The starting design was a nanobody (VHH) directed at a bacterial transcriptional regulator of the ArsR family.

Starting design: QVQLVESGGGSVQAGGSLRLSCAASGNGVLFIFMGWFRQAPGKEREGVAALLLLGNIKYYADSVKGRFTVSLDNAKNTVYLQMNSLKPEDTALYYCAALAISEGGSEDSGEIQLYWGQGTQVTVSA

Target: MQLDPVIHAPVRLQIVALLAAADEAEFGFVRDQVGVSDSVLSKHASALEGAGYVEIRKGYIGKRPRTWLKLSLQGRRAYTLHVAALQTIVARSGLTLAPE

Residues are numbered sequentially along each chain, not by an antibody scheme. All structures and binding effects described here were predicted by a model, and experiments might show something different.

The nanobody sat across two regions of the target. Near the target's N-terminus, binder L30 lay against L13 and Q14, binder L54 against L13, and binder I101 against H8 and P10. CDR3 added salt bridges from E107 to target K43 and from D108 to target R12, plus a backbone hydrogen bond from G110 to target H8.

Toward the target's C-terminus, binder I32, F33, L99 and I112 covered a hydrophobic helix face formed by L86, I89 and V90. The target's tail, from L95 to E100, ran along CDR2 and the framework. This design was the first reference, and each variant was built on and compared with the reference of the moment, the best design so far.

## Variant 1: position 32

I32->V, in CDR1, ranked better and became the reference. Valine, one carbon smaller, kept isoleucine's contact with target L86. Elsewhere, binder L99 gained packing against target I89, and binder D108 a backbone hydrogen bond to target R12. The smaller side chain may have let neighbouring loops settle more favorably.

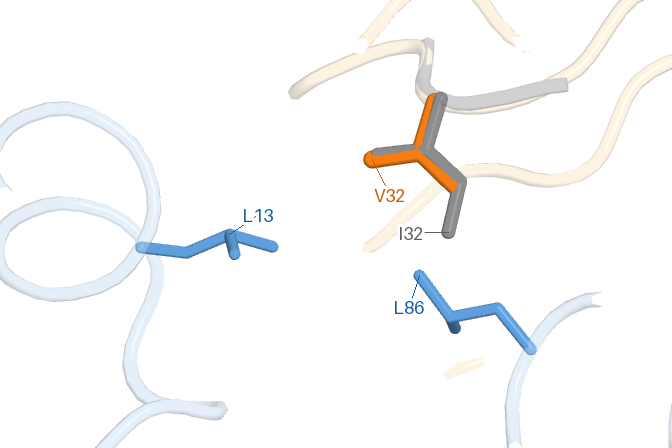
I32->V is shown with the old side chain in gray, the new one in orange, and target L13 and L86 in blue. These views use one predicted model apiece and draw its polar contacts as dashes; the text follows the consensus of the predictions, so the two can differ.

## Variant 2: position 112

Computed binding went down with I112->L in CDR3. Isoleucine had rested on target L3 and I89, whereas leucine met H8, L86 and I89, and binder L54 also reached target A17. The two side chains are equally large and similarly hydrophobic, so the site may prefer isoleucine's branching close to the backbone.

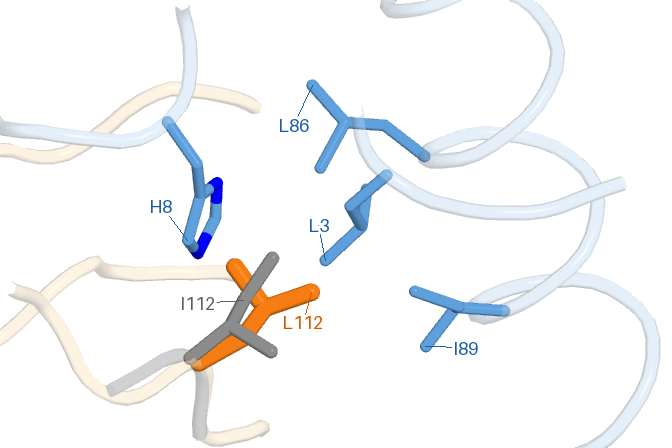
I112->L is shown with target L3, H8, L86 and I89.

## Variant 3: position 30

The CDR1 substitution L30->A was predicted to destabilize the complex. Leucine had lain against target L13 and Q14, while alanine touched P10 and Q14. Other contacts rearranged, with binder L52 moving from target V83 to Q87 and binder L99 leaving target I89. A lone methyl group probably offered too little hydrophobic surface here.

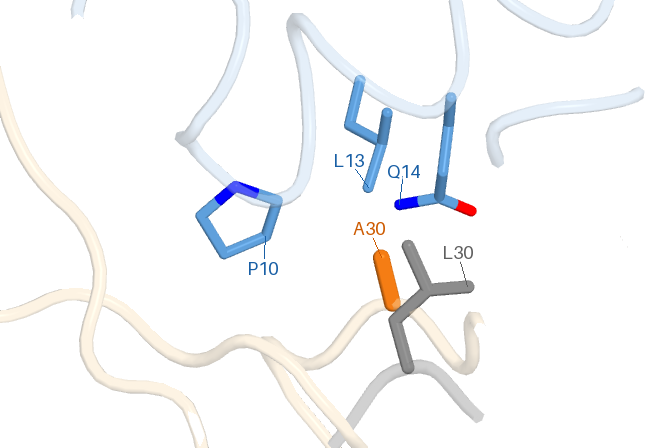
L30->A appears beside target P10, L13 and Q14.

## Variant 4: positions 30 and 101

L30->A/I101->L ranked worse than the reference. Alanine again traded target L13 for P10. In CDR3, leucine spread over target H8, A9, P10 and L13, where isoleucine had met only P10, but binder D108 lost its salt bridge to target R12. The broader packing did not rescue an alanine substitution that had already fared poorly alone.

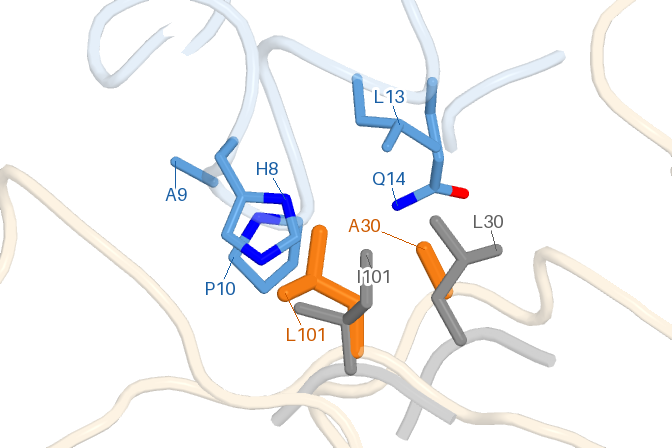
L30->A/I101->L is shown with target H8, A9, P10, L13 and Q14.

## Variant 5: position 99

With L99->G in CDR3, computed binding went down sharply. Leucine had packed against target I89 on the hydrophobic helix face. The variant could not be placed reliably on the target, so its contacts are unknown. Glycine removes the side chain and frees the backbone, which may have cost both packing and loop shape.

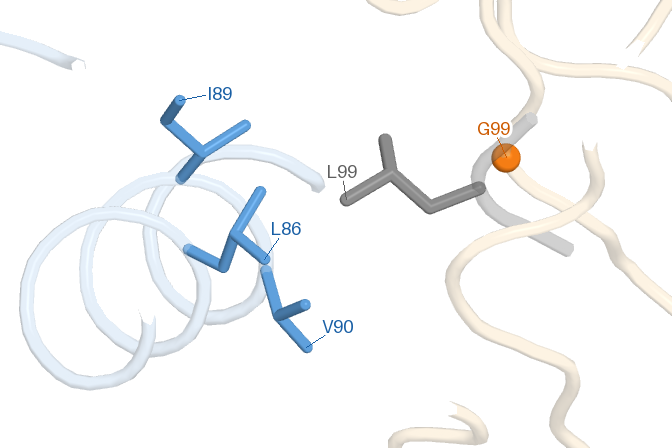
L99->G is drawn with target L86, I89 and V90.

## Variant 6: position 54

L54->I, in CDR2, left predicted binding about the same and was not kept. Isoleucine preserved the contact with target L13 and added Y79, while binder D108 lost its backbone hydrogen bond to target R12. This position seemed to accept either branched hydrophobic shape.

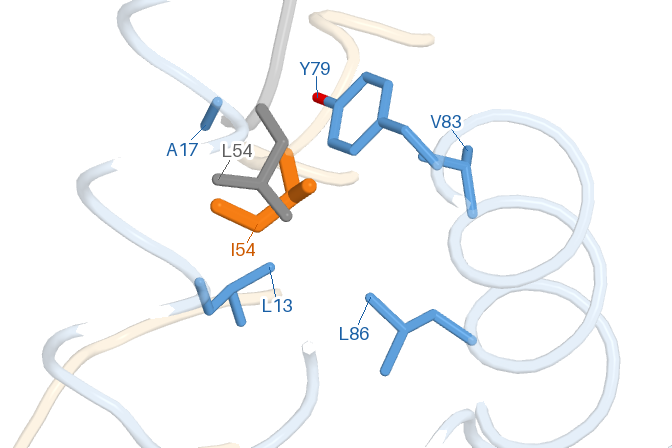
L54->I appears with target L13, A17, Y79, V83 and L86.

## Variant 7: position 33

F33->L in CDR1 was expected to hurt binding. Both side chains lay against target V90, and the only contact lost was the backbone hydrogen bond from binder D108 to target R12. The broad phenyl ring may have covered the helix more fully than leucine could.

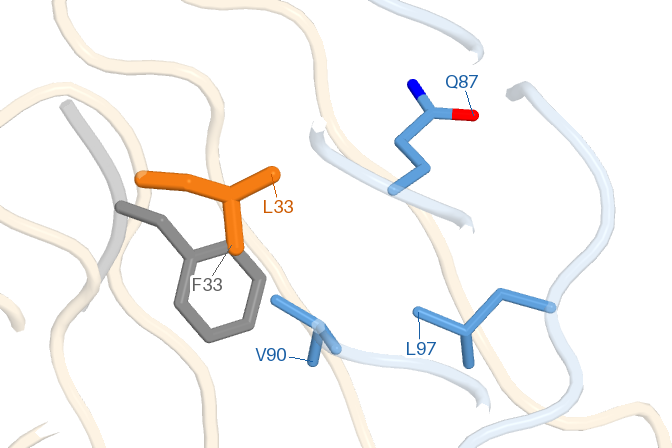
F33->L is shown near target Q87, V90 and L97.

## Variant 8: position 108

D108->E, in CDR3, was predicted to diminish binding. Aspartate had held target R12 through both a salt bridge and a backbone hydrogen bond. Glutamate made neither and only grazed target A9 and P10. Since the charge was unchanged, the extra methylene probably spoiled the geometry of the pairing.

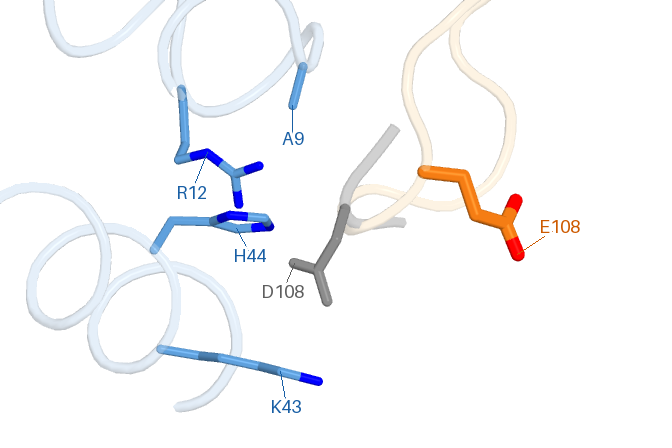
D108->E is drawn with target A9, R12, K43 and H44.

## Variant 9: positions 33 and 114

The pair F33->L/L114->Y ranked worse. Binder position 33 still met target V90. In CDR3, L114 had only brushed target S93, and tyrosine stayed similarly peripheral, skimming I89 and S93. Binder L52 also lost target V83. Tyrosine apparently added too little to offset F33->L, which had already ranked worse alone.

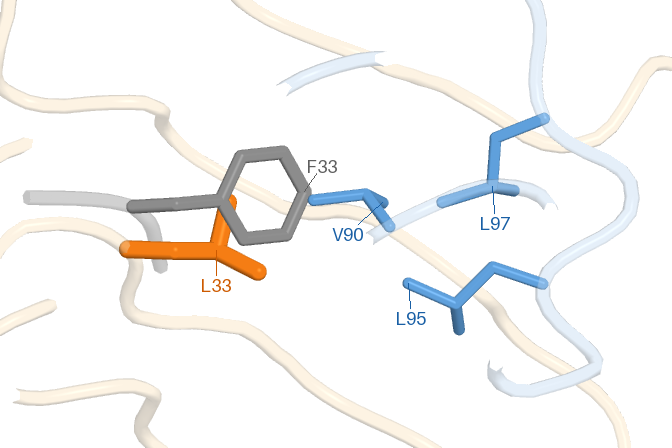
The F33->L substitution is shown with target V90, L95 and L97.

## Variant 10: position 108

Computed binding fell with D108->G. The salt bridge and backbone hydrogen bond to target R12 gave way to faint contacts with H8, A9, P10 and R12. Binder L30 gained target P10, and binder L52 lost target V83. Together with the glutamate result, this suggested that the site needed a carboxylate at aspartate's particular reach.

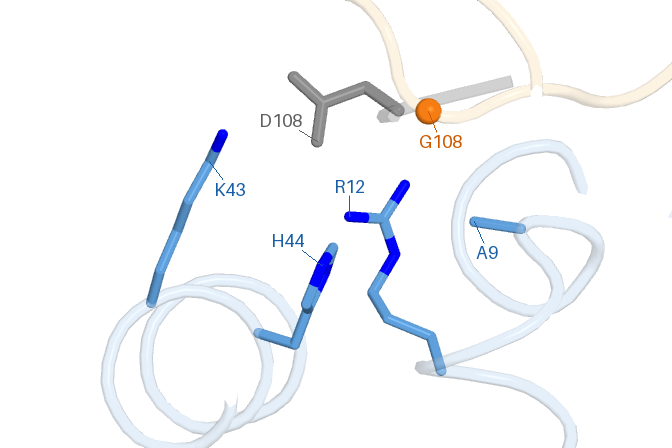
D108->G appears with target A9, R12, K43 and H44.

## Variant 11: positions 57 and 101

I57->T/I101->L ranked about level with the reference, which stayed in place. Neither residue at CDR2 position 57 made a lasting target contact. Leucine at 101 extended the packing from target P10 to H8 and L13. Binder L54 reached target A17, and the backbones of binder G110 and target H8 formed a hydrogen bond. These added contacts brought no clear net gain.

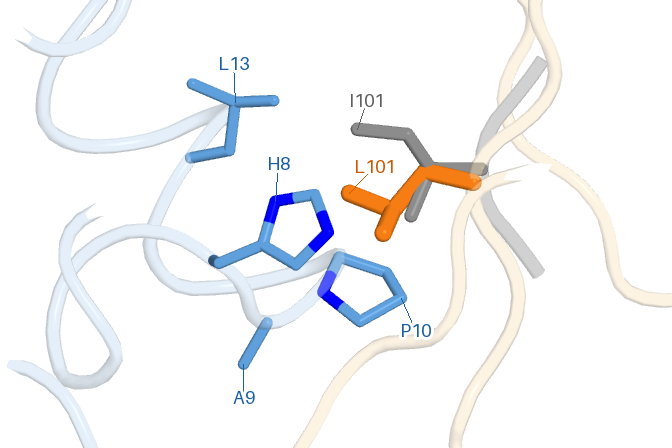
The I101->L substitution is drawn with target H8, A9, P10 and L13.

## Variant 12: position 33

F33->Y was predicted to destabilize the complex. Tyrosine kept target V90 and added L95, but binder Y59 lost its packing against target Q87, binder L99 left target I89, and binder D108 lost its backbone hydrogen bond to target R12. The polar hydroxyl may have fitted poorly in this largely hydrophobic patch.

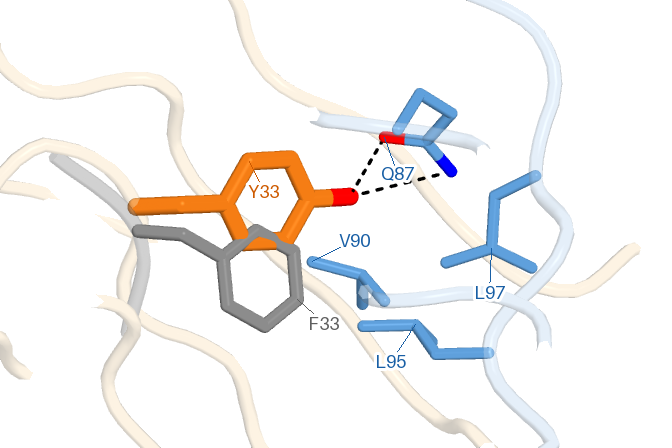
F33->Y is shown with target Q87, V90, L95 and L97.

## Variant 13: position 110

The CDR3 substitution G110->D was expected to hurt binding. Glycine had made a backbone hydrogen bond to target H8, whereas aspartate found no stable partner. Binder E107 also lost its salt bridge to target K43, and binder D108 both links to target R12. Glycine probably allowed a loop conformation on which these polar contacts depended.

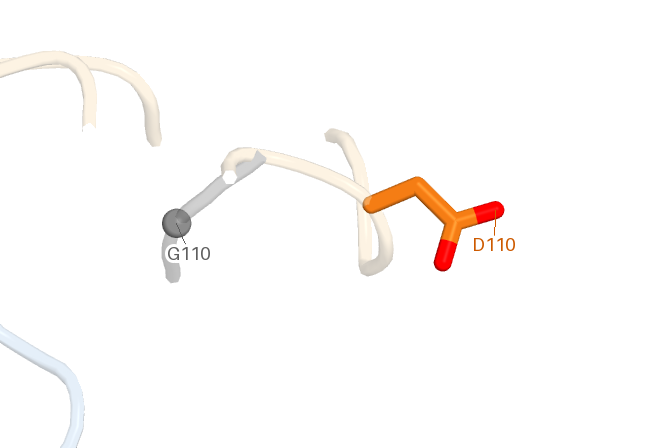
G110->D is shown with the old binder laid onto the new pose and no target residue near enough to draw.

## Variant 14: positions 58 and 108

K58->H/D108->L sent computed binding down. In CDR2, histidine preserved lysine's main-chain hydrogen bond with target E100. Leucine at 108 gave up both bonds to target R12 and merely brushed P5 and R12, while packing shifted elsewhere. Given the other results at 108, losing aspartate was the likelier cause, although K58->H was never tested alone.

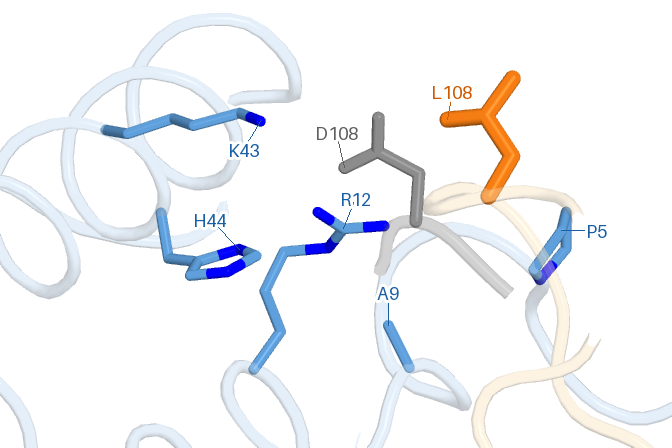
The D108->L substitution appears with target P5, A9, R12, K43 and H44.

## Variant 15: position 109

S109->R, in CDR3, ranked worse. Serine had lightly touched target A9 and P10, and arginine grazed only A9. The adjacent binder D108 lost its backbone hydrogen bond to target R12. A bulky positive side chain may have unsettled an acidic loop that faced basic target residues.

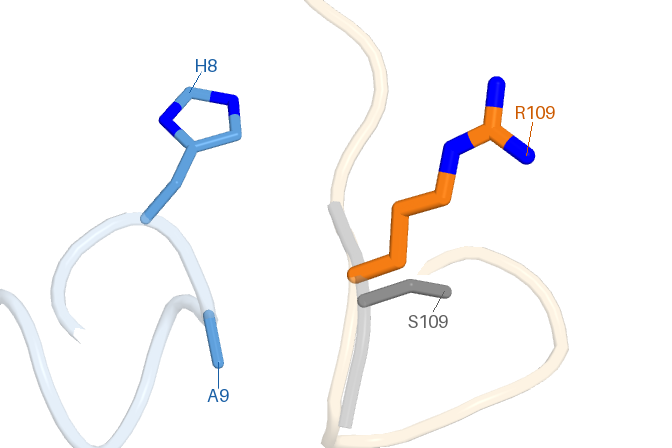
S109->R is drawn beside target H8 and A9.

## Variant 16: position 30

Computed binding was essentially unchanged by L30->V, and leucine was retained. Valine kept target Q14 and exchanged L13 for P10, just as alanine had. Losing L13 therefore did not by itself explain alanine's poorer result, and valine's greater hydrophobic bulk may have made the difference.

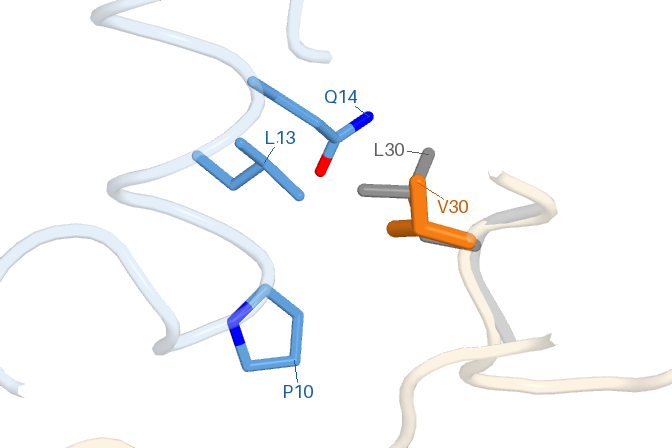
L30->V is shown with target P10, L13 and Q14.

## Variant 17: position 52

L52->F, in CDR2, was predicted to boost binding and joined V32 in the reference. Phenylalanine kept leucine's contact with target V83 and reached Y79, one helical turn away. Binder F33 gained target L86 and Q87, and binder L30 gained target P10, although binder Y59 lost its hydrogen bond to target Q87. The larger ring plausibly filled space along the helix and gave Y79 an aromatic partner.

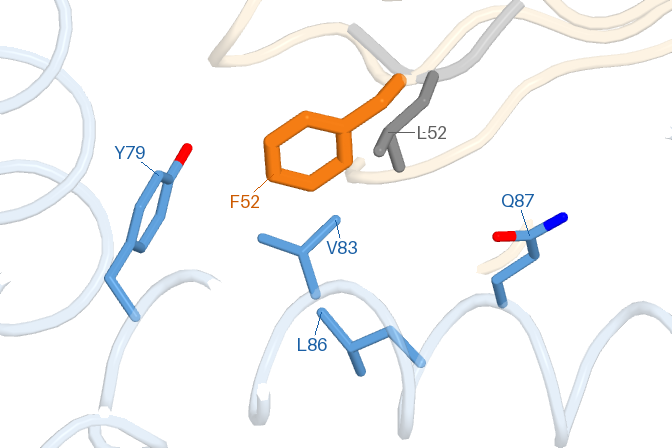
L52->F appears with target Y79, V83, L86 and Q87.

## Variant 18: positions 52 and 101

Computed binding went up with F52->Y/I101->L, and both substitutions entered the reference. Tyrosine kept the ring's packing against target Y79 and V83 and added a hydrogen bond to Y79. Leucine added target L13 to isoleucine's H8 and P10. The backbones of binder G110 and target H8 paired, while binder L30 left target P10 and binder L99 left target I89. The bond to Y79 is a plausible source of the gain, since earlier pairs containing I101->L had not improved, but neither substitution was isolated.

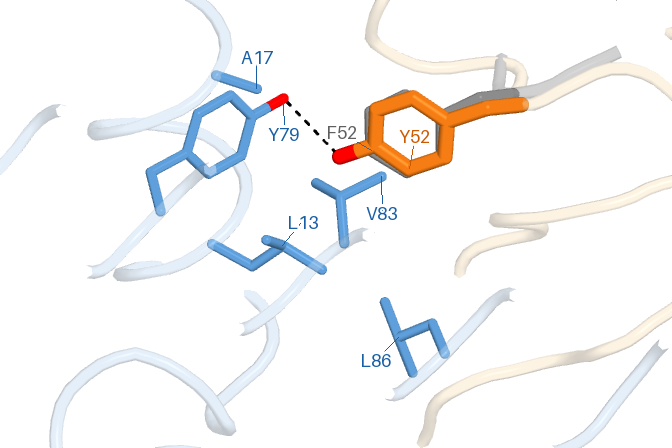
The F52->Y substitution is shown with target L13, A17, Y79, V83 and L86.

## Variant 19: position 30

On this updated reference, L30->A was predicted to diminish binding and was dropped. Leucine had rested on target Q14, while alanine held no consistent contact. Binder K58, Y59 and Y60 made new contacts with T96 or A98 in the target's tail, and binder W116 left target S93. Alanine again seemed too small for the site.

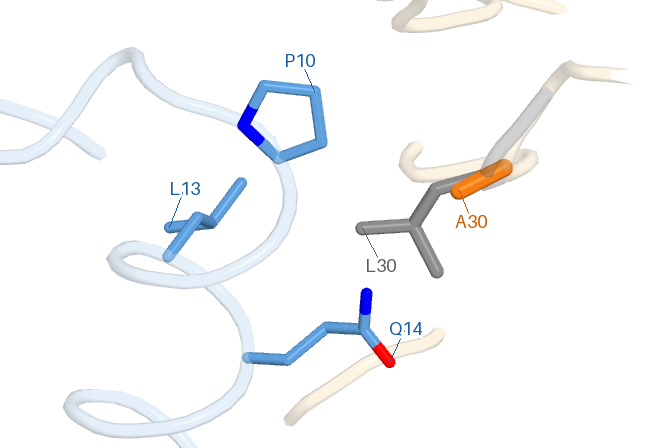
L30->A is drawn with target P10, L13 and Q14.

## The resulting design

The best design was variant 18, which ranked far better than the start and had a confidently predicted interface. It differed from the starting design by I32->V/L52->Y/I101->L.

Final design: QVQLVESGGGSVQAGGSLRLSCAASGNGVLFVFMGWFRQAPGKEREGVAALYLLGNIKYYADSVKGRFTVSLDNAKNTVYLQMNSLKPEDTALYYCAALALSEGGSEDSGEIQLYWGQGTQVTVSA

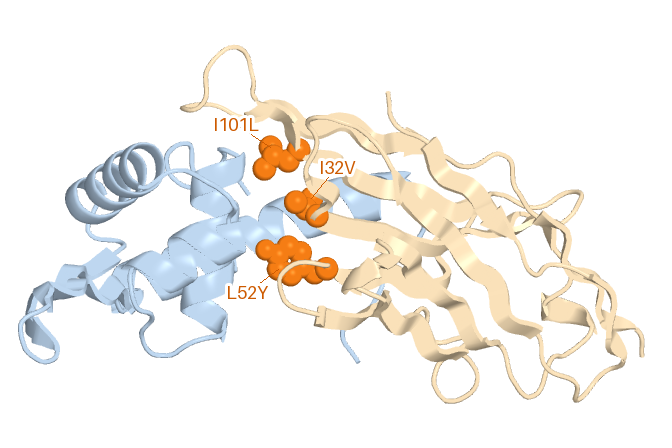
The whole final complex is shown with the target in pale blue, the binder in pale orange, and the side chains that differ from the start as orange spheres.

## What the target wants from a binder

Along the target helix bearing Y79, V83, L86, I89 and V90, the predictions favored closely fitted hydrophobic side chains: phenylalanine at binder position 33, leucine at 99, isoleucine at 112 and the smaller valine at 32. Position 52 did best with an aromatic ring reaching target Y79, and the top design used a tyrosine that also hydrogen bonded to it. Binder residues 58 to 60 held the target's tail through packing and backbone hydrogen bonds.

Around target H8 to Q14, the predictions favored branched aliphatic residues: leucine or valine at binder position 30, and leucine or isoleucine at 54 and 101. The basic patch of target R12 and K43 was matched by an acidic CDR3 with glutamate at 107, aspartate specifically at 108 and glycine at 110.

The predictions argued against cutting binder position 30 to alanine or 99 to glycine, putting leucine or tyrosine at 33, using leucine at 112, replacing D108, and adding arginine at 109 or aspartate at 110. Even conservative substitutions could lower computed binding, and touching more target residues did not reliably raise it.